The target is a ubiquitin-like domain-containing protein from Chloroflexota: MTVKLVYRGKEYDVQEGMTVRDAIKKVGLQPETILAVHGGKLLTDDTILKSDMKTIKLVAVISGGSPLPCSRSLRTGEGWGEGVQ

The starting design is a 92-residue minibinder: GRVFNIYLPEDITPDGRLILAELEINLDKNNRVISAHTEDRYLYDPKTGYYERYEGYPGFSIDSLAQIRKLLRILKNHPKDYAEVIEVLENQ

In silico complex, binder last:
Amino acid sequence: MTVKLVYRGKEYDVQEGMTVRDAIKKVGLQPETILAVHGGKLLTDDTILKSDMKTIKLVAVISGGSPLPCSRSLRTGEGWGEGVQ
Amino acid sequence: GRVFNIYLPEDITPDGRLILAELEINLDKNNRVISAHTEDRYLYDPKTGYYERYEGYPGFSIDSLAQIRKLLRILKNHPKDYAEVIEVLENQ
Repeated sequence: MTVKLVYRGKEYDVQEGMTVRDAIKKVGLQPETILAVHGGKLLTDDTILKSDMKTIKLVAVISGGSPLPCSRSLRTGEGWGEGVQ
Repeated sequence: GRVFNIYLPEDITPDGRLILAELEINLDKNNRVISAHTEDRYLYDPKTGYYERYEGYPGFSIDSLAQIRKLLRILKNHPKDYAEVIEVLENQ
């Protein structure tokens, strides 16, 4: 029985019974840089994959200067307010 | 209670724009995390600073200390970007 990992629009099948950590490694990614999401929840690296999960989304947190303050309190922004364009 | 909003650059489009997840972290009066979840995603152009709401990425929440520790490990790969929230999460 397999579980589908989705990373940046590509799909990878892995066998159930392995950890999230091992699944991330199997698709060539580093667990220390990847968030795994299923059912609206962040999975921990030690979570065991089960075929009833069907699909797990892998999300990279990539390097790059954030244009928005990383610790900004309670804002919902539409358009950048500092005269950008 | 306090609210932190942090922005996680989850992806890059072919034209160089970033897909940012807005993660809302709610704290009680003792700086303990009550809840943490994604609000919106934003498509951000680093050349112009323009951003707009983006859909298509699944939301998620963080419901346990183990999940907070996983997030903390990821954020520590980018310590300049997340210094304040790293400090808060290390004290959980």

The site centres on the target's hydrophobic strand residues Leu35, Val37, Val59 and Val61, with Leu42 and Ile62 in adjoining loops. Around them lie the target's charged Arg8, Asp45 and Lys57 and a long loop running through Pro67 and Leu68. Every structure and outcome here is computed, and no binding was measured.

Each trial alters the incumbent, the best design so far. Below, residues belong to the binder unless marked as the target's.

## Trial 1

Problem: What does Asp81Ala, in a binder loop, do to the starting design?

Solution: The rank is about the same, so the start remains the incumbent. Asp81 only grazes target Gly64, Gly65 and Ser66, and alanine only grazes target Pro67, so there seems little to lose.

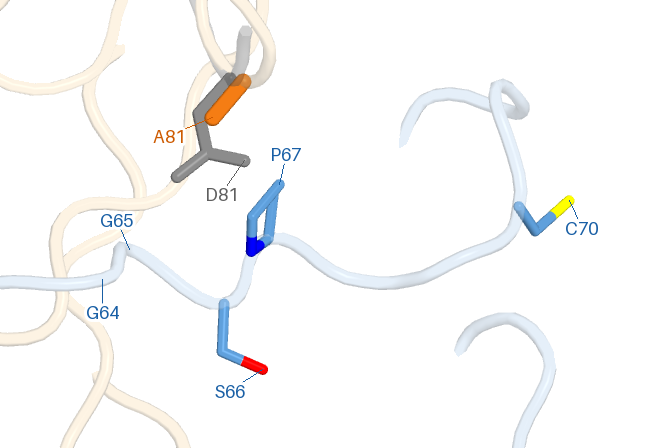
Asp81Ala near target Gly64 to Pro67, with the old side chain gray, the new one orange and target residues blue. In every panel, a dashed line is a polar contact in that particular model; only those that persist from model to model count as bonds in the text.

## Trial 2

Problem: Tyr44Ala removes a ring from the third strand. Does it matter?

Solution: Predicted affinity is essentially unchanged, and the incumbent stays. Tyr44 rests against target Pro67, whereas alanine has no lasting contact and the pose shifts. That packing appears dispensable.

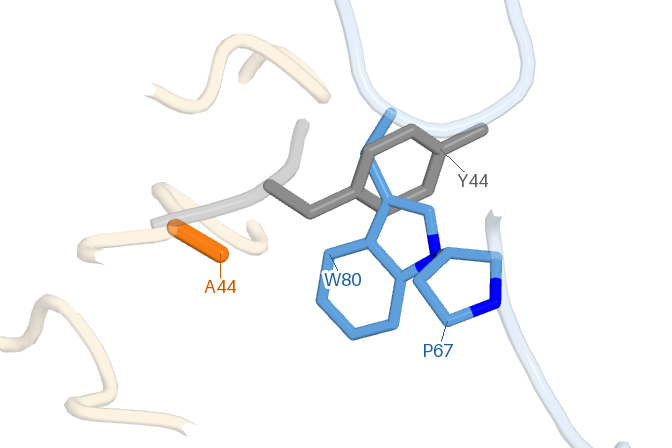
Tyr44Ala with target Pro67 and Trp80.

## Trial 3

Problem: How does Phe4His/Pro9Val/Gln67Phe, spanning the first strand and first helix, compare?

Solution: It ranks level with the incumbent and is not kept. Position 4 loses a faint contact with target Arg72, and the backbone hydrogen bond of position 9 moves from target Ile62 to Ala60. Phe67 still lies against target Leu42 but cannot make glutamine's hydrogen bond. Gains and losses may cancel in the shifted pose.

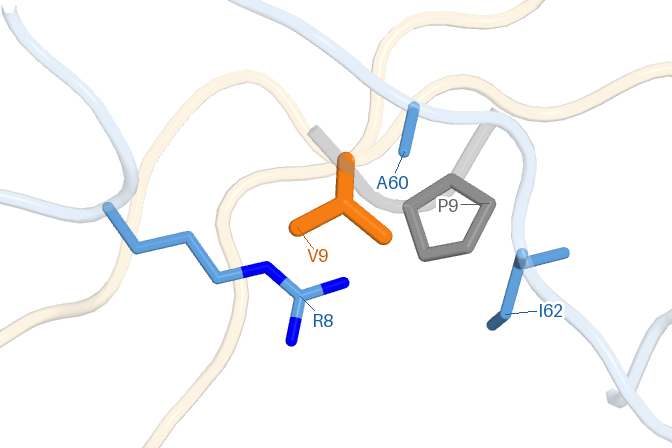
Pro9Val with target Arg8, Ala60 and Ile62, the old binder laid onto the new pose.

## Trial 4

Problem: Ile74Val trims one carbon from a side chain on the first helix. What follows?

Solution: Predicted affinity increases greatly, and this becomes the incumbent. Isoleucine contacts target Glu32 through Leu35 and Val61, while valine keeps only target Thr33, Leu35 and Val61. The binder resettles, bringing Tyr7, Leu8 and Pro9 against target Pro67, Val61 and Ala60 respectively, although some polar contacts disappear. The smaller hydrophobic group probably lets the surrounding surfaces fit better.

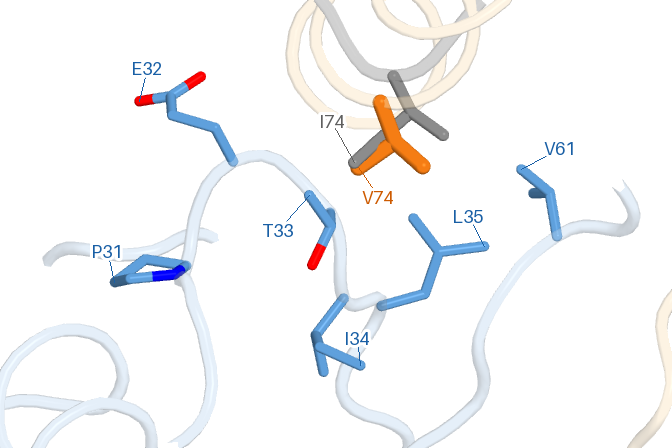
Ile74Val among target Pro31 to Leu35 and Val61.

## Trial 5

Problem: Tyr51Ile/Phe60Glu replaces rings in the fourth strand and the following loop. Where does it rank?

Solution: It ranks far lower and is dropped. Tyr51 packs against target Leu68 and Pro69, whereas isoleucine scarcely reaches the target. Glu60 keeps phenylalanine's neighbours, target Val37 and Gly40, but puts a charge on that nonpolar surface. This is a plausible cost, though the two replacements are not separated.

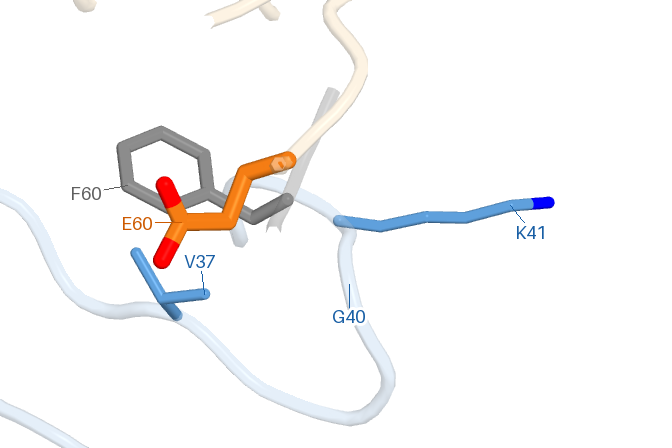
Phe60Glu beside target Val37, Gly40 and Lys41.

## Trial 6

Problem: What is the effect of Tyr44Val/Ser61Glu?

Solution: Predicted affinity holds steady, and the incumbent stays. Val44 gives up contact with target Pro67 and Leu68. In the loop, Glu61 lies against target Lys41 and retains serine's backbone hydrogen bonds to target Gly40 and Leu42. Those bonds use main-chain atoms, which may explain the tolerance.

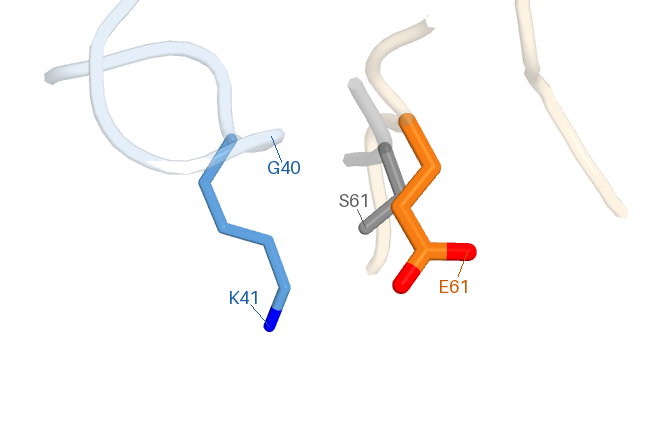
Ser61Glu with target Gly40 and Lys41.

## Trial 7

Problem: Arg2Gly/Phe4Leu/Ala66Lys alters the first strand and first helix. How does it fare?

Solution: It scores above the incumbent, and all three replacements carry forward. Position 4 trades target Glu82 for Arg72, while Val3 and Asn5 gain backbone hydrogen bonds to target Ser73 and Ser71. Before and after, position 2 has no stable contact and position 66 only brushes target Thr44. The added backbone pairing may account for the gain, but no single replacement can be credited.

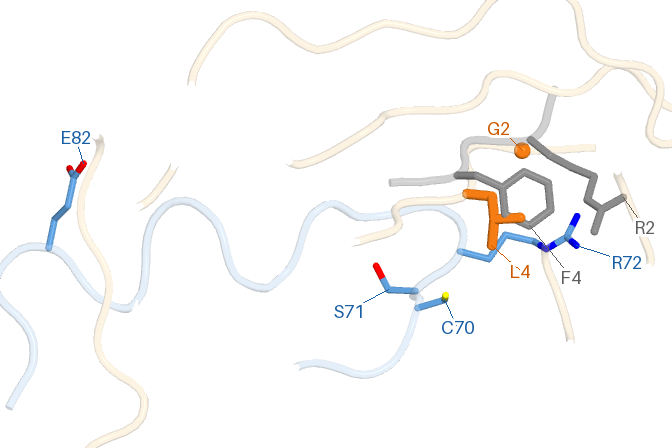
Phe4Leu and Arg2Gly with target Cys70, Ser71, Arg72 and Glu82.

## Trial 8

Problem: Does Pro9Glu/Glu22Lys/Asp81Glu change the ranking?

Solution: It ranks about the same and is set aside. Glu9 forms a salt bridge with target Arg8 and moves its backbone bond from target Ile62 to Ala60, but sheds proline's broad packing. Lys22 just reaches target Trp80, and position 81 slides from target Gly65 and Ser66 to Ser63 and Gly64. These exchanges may offset one another.

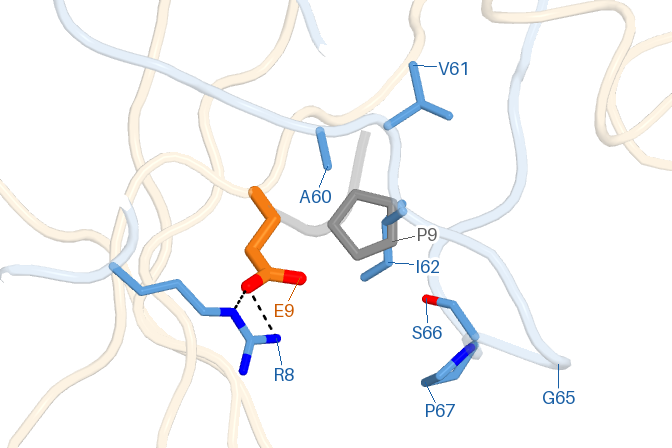
Pro9Glu with target Arg8, Ala60 to Ile62 and Gly65 to Pro67.

## Trial 9

Problem: Glu22Asp/Tyr44Phe shortens an acid on the second strand and removes a hydroxyl on the third. What happens?

Solution: Predicted affinity decreases, so neither is kept. Phe44 meets target Pro67 and Leu68 just as tyrosine does, and position 22 has no steady partner either way. Elsewhere, Pro9 loses target Pro67 and Val74 loses target Ile34, but contacts at the replaced positions do not explain the drop.

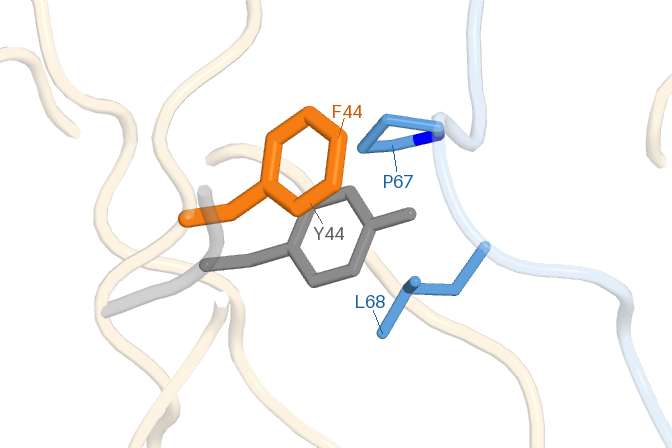
Tyr44Phe beside target Pro67 and Leu68.

## Trial 10

Problem: How does the design respond to Leu27Asp/Val74Gln, on the second strand and first helix?

Solution: It scores far below the incumbent, which stays. Leu27 had only skimmed target Arg72, while Val74 sat against target Thr33, Ile34 and Leu35. The variant cannot be placed reliably on the target, so its contacts are unknown. A longer, polar glutamine may suit that patch poorly, or aspartate may disturb the binder's fold.

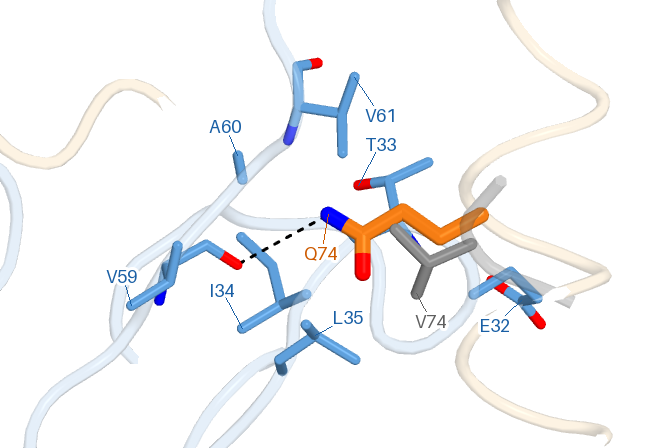
Val74Gln with target Glu32 to Leu35 and Val59 to Val61.

## Trial 11

Problem: Tyr7Ile/Tyr51Lys replaces two strand tyrosines. What is the result?

Solution: Predicted affinity is similar, and the incumbent stands. Position 7 exchanges a hydrogen bond to target Ser66 for a backbone bond to target Pro69. Lys51 loses tyrosine's contact with target Gly81. Tyr51 thus seems replaceable here, which points tentatively to Phe60Glu as the main cost in trial 5.

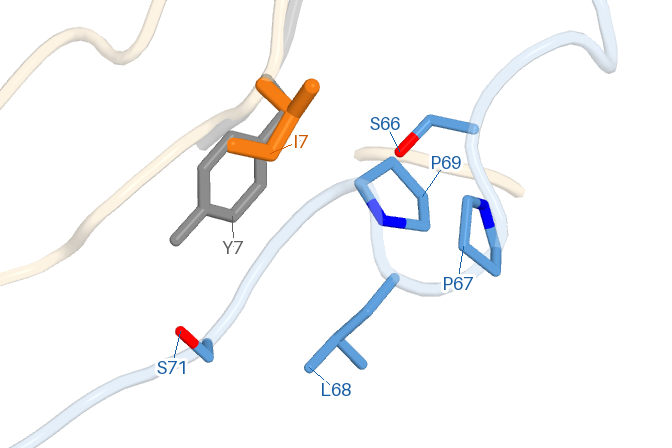
Tyr7Ile along target Ser66 to Pro69 and Ser71.

## Trial 12

Problem: What does Glu22Trp do on its own?

Solution: It is predicted to diminish binding sharply and is discarded. Neither side chain holds a contact with the target, yet the pose shifts: Tyr7 loses its bond to target Ser66, and Pro9 leaves target Gly65 and Pro67. The effect appears indirect, and the contacts do not reveal its cause.

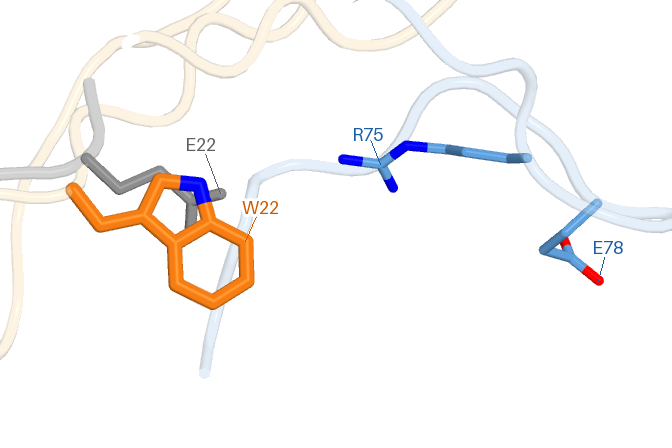
Glu22Trp with target Arg75 and Glu78.

## Trial 13

Problem: Pro9Glu/Tyr57Asp adds acids to the first strand and a loop. How does it rank?

Solution: It ranks higher and becomes the incumbent. Asp57 makes a salt bridge with target Lys57, where tyrosine only packed, and Glu9 gives up most of proline's packing to pair with target Arg8. The first strand shifts, bonding through its backbone to target Ala60 and Ile62 and releasing target Ser71 and Ser73. Charge complementarity probably helps, although Glu9 brought no net gain with different partners in trial 8.

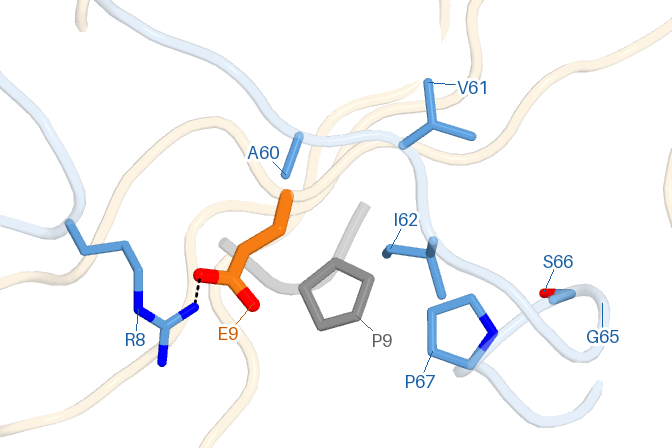
Pro9Glu near target Arg8, Ala60, Val61 and Ile62.

## Trial 14

Problem: What comes of Glu10Gly/Asp11Glu/Asp57Leu?

Solution: Predicted affinity is lower, and the incumbent is retained. Leu57 cannot form a salt bridge with target Lys57, and Gly10 loses most of the contact with target Val59. Glu11 still pairs with target Lys57 but lacks aspartate's hydrogen bond to target Gly9. Any of these losses could contribute.

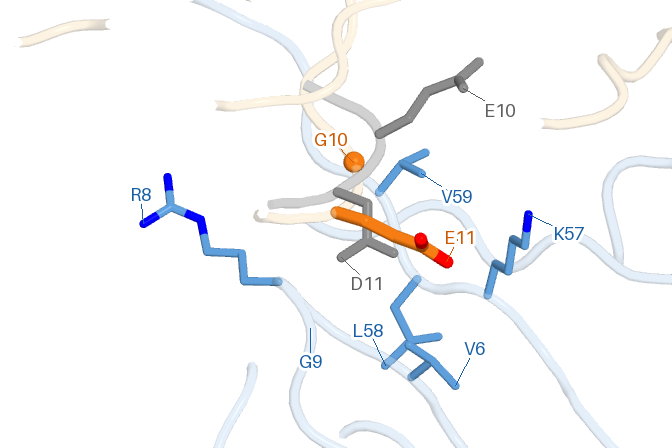
Asp11Glu and Glu10Gly with target Arg8, Gly9, Lys57 and Val59.

## Trial 15

Problem: How does the single replacement Val74Glu compare?

Solution: It ranks far lower, so valine stays. Glutamate touches the same target residues, Thr33, Leu35 and Val61, and adds a hydrogen bond to the backbone of target Thr33, while Leu71 loses target Leu35. Burying a larger, charged group among hydrophobic side chains likely costs more than the bond repays.

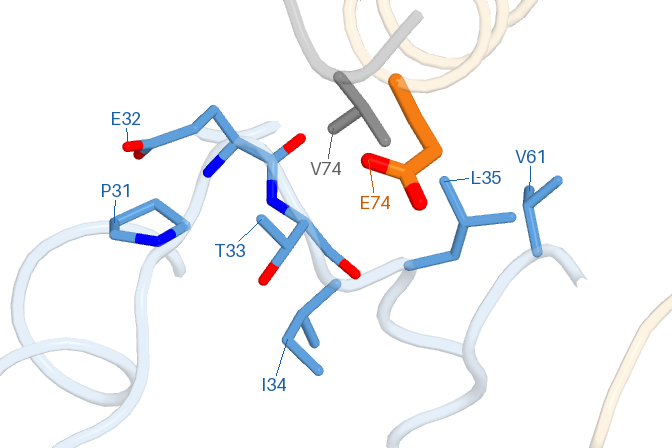
Val74Glu among target Pro31 to Leu35 and Val61.

## Trial 16

Problem: Glu9Arg/Arg53Ile/Leu71Ile includes a charge reversal. Does predicted affinity move?

Solution: It hardly moves, and the incumbent remains. Arg9 loses the salt bridge and sits near the like charge of target Arg8, but keeps the backbone bond to target Ala60. Ile53 gains a glancing contact with target Leu74, and Ile71 reaches target Leu42 as well as Leu35. Either the bridge matters little or the other replacements compensate.

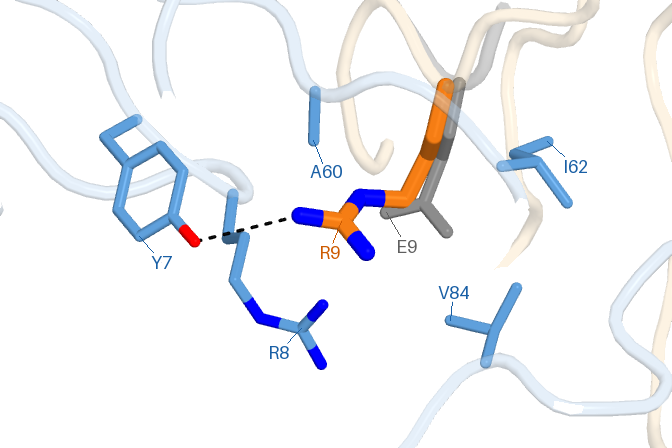
Glu9Arg with target Tyr7, Arg8, Ala60 and Ile62.

## Trial 17

Problem: Glu52Asn/Lys70Trp/Arg73Tyr alters the fourth strand and puts two rings on the first helix. What is the outcome?

Solution: Predicted affinity decreases steeply, and the variant is rejected. Lys70 and Arg73 both form salt bridges with target Asp45, and Lys70 also hydrogen-bonds to the backbone of target Pro31 and Ile34. The rings offer only packing, Trp70 against target Thr44 and Asp45 and Tyr73 against target Glu32. Position 52 has no stable contact in either form, so the lost polar network is the likeliest cause.

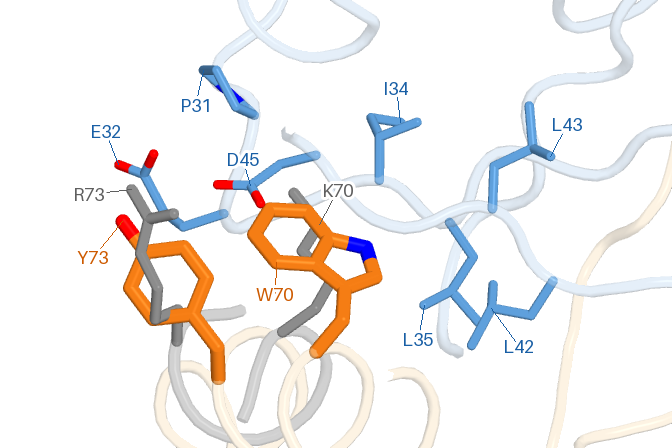
Lys70Trp and Arg73Tyr with target Pro31, Glu32, Ile34 and Asp45.

## What the target wants

The best design comes from trial 13, carries Arg2Gly/Phe4Leu/Pro9Glu/Tyr57Asp/Ala66Lys/Ile74Val and ranks far higher than the start.

Its sequence is: GGVLNIYLEEDITPDGRLILAELEINLDKNNRVISAHTEDRYLYDPKTGYYERYEGDPGFSIDSLKQIRKLLRVLKNHPKDYAEVIEVLENQ

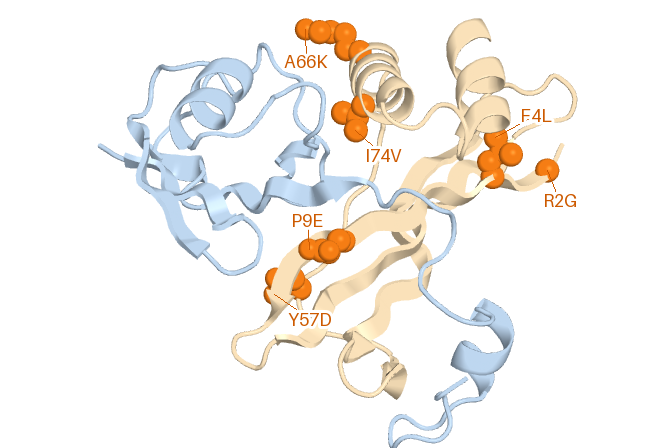
The final complex, with the target pale blue, the binder pale orange and side chains that differ from the start as orange spheres.

The predictions favor a snug hydrophobic centre. The clearest evidence is at position 74, where valine against target Thr33, Leu35 and Val61 scores far above both isoleucine and glutamate. A nonpolar side chain such as Phe60 over target Val37 also appears preferred.

Around that centre, they favor complementary charges, though the evidence comes from combined replacements: basic residues at 70 and 73 for target Asp45, and an acid at 57 for target Lys57. Backbone hydrogen bonds join positions 7 and 9 to target Ile62 and Ala60, and position 61 to target Gly40 and Leu42. Side chains at these three positions appear more open to change, as do those at 44 and 81.

The predictions disfavor extra bulk or charge at 74 and, probably, an acid at 60 or rings in place of the basic pair at 70 and 73. They also disfavor tryptophan at 22, so a position without steady target contact is not automatically free to vary.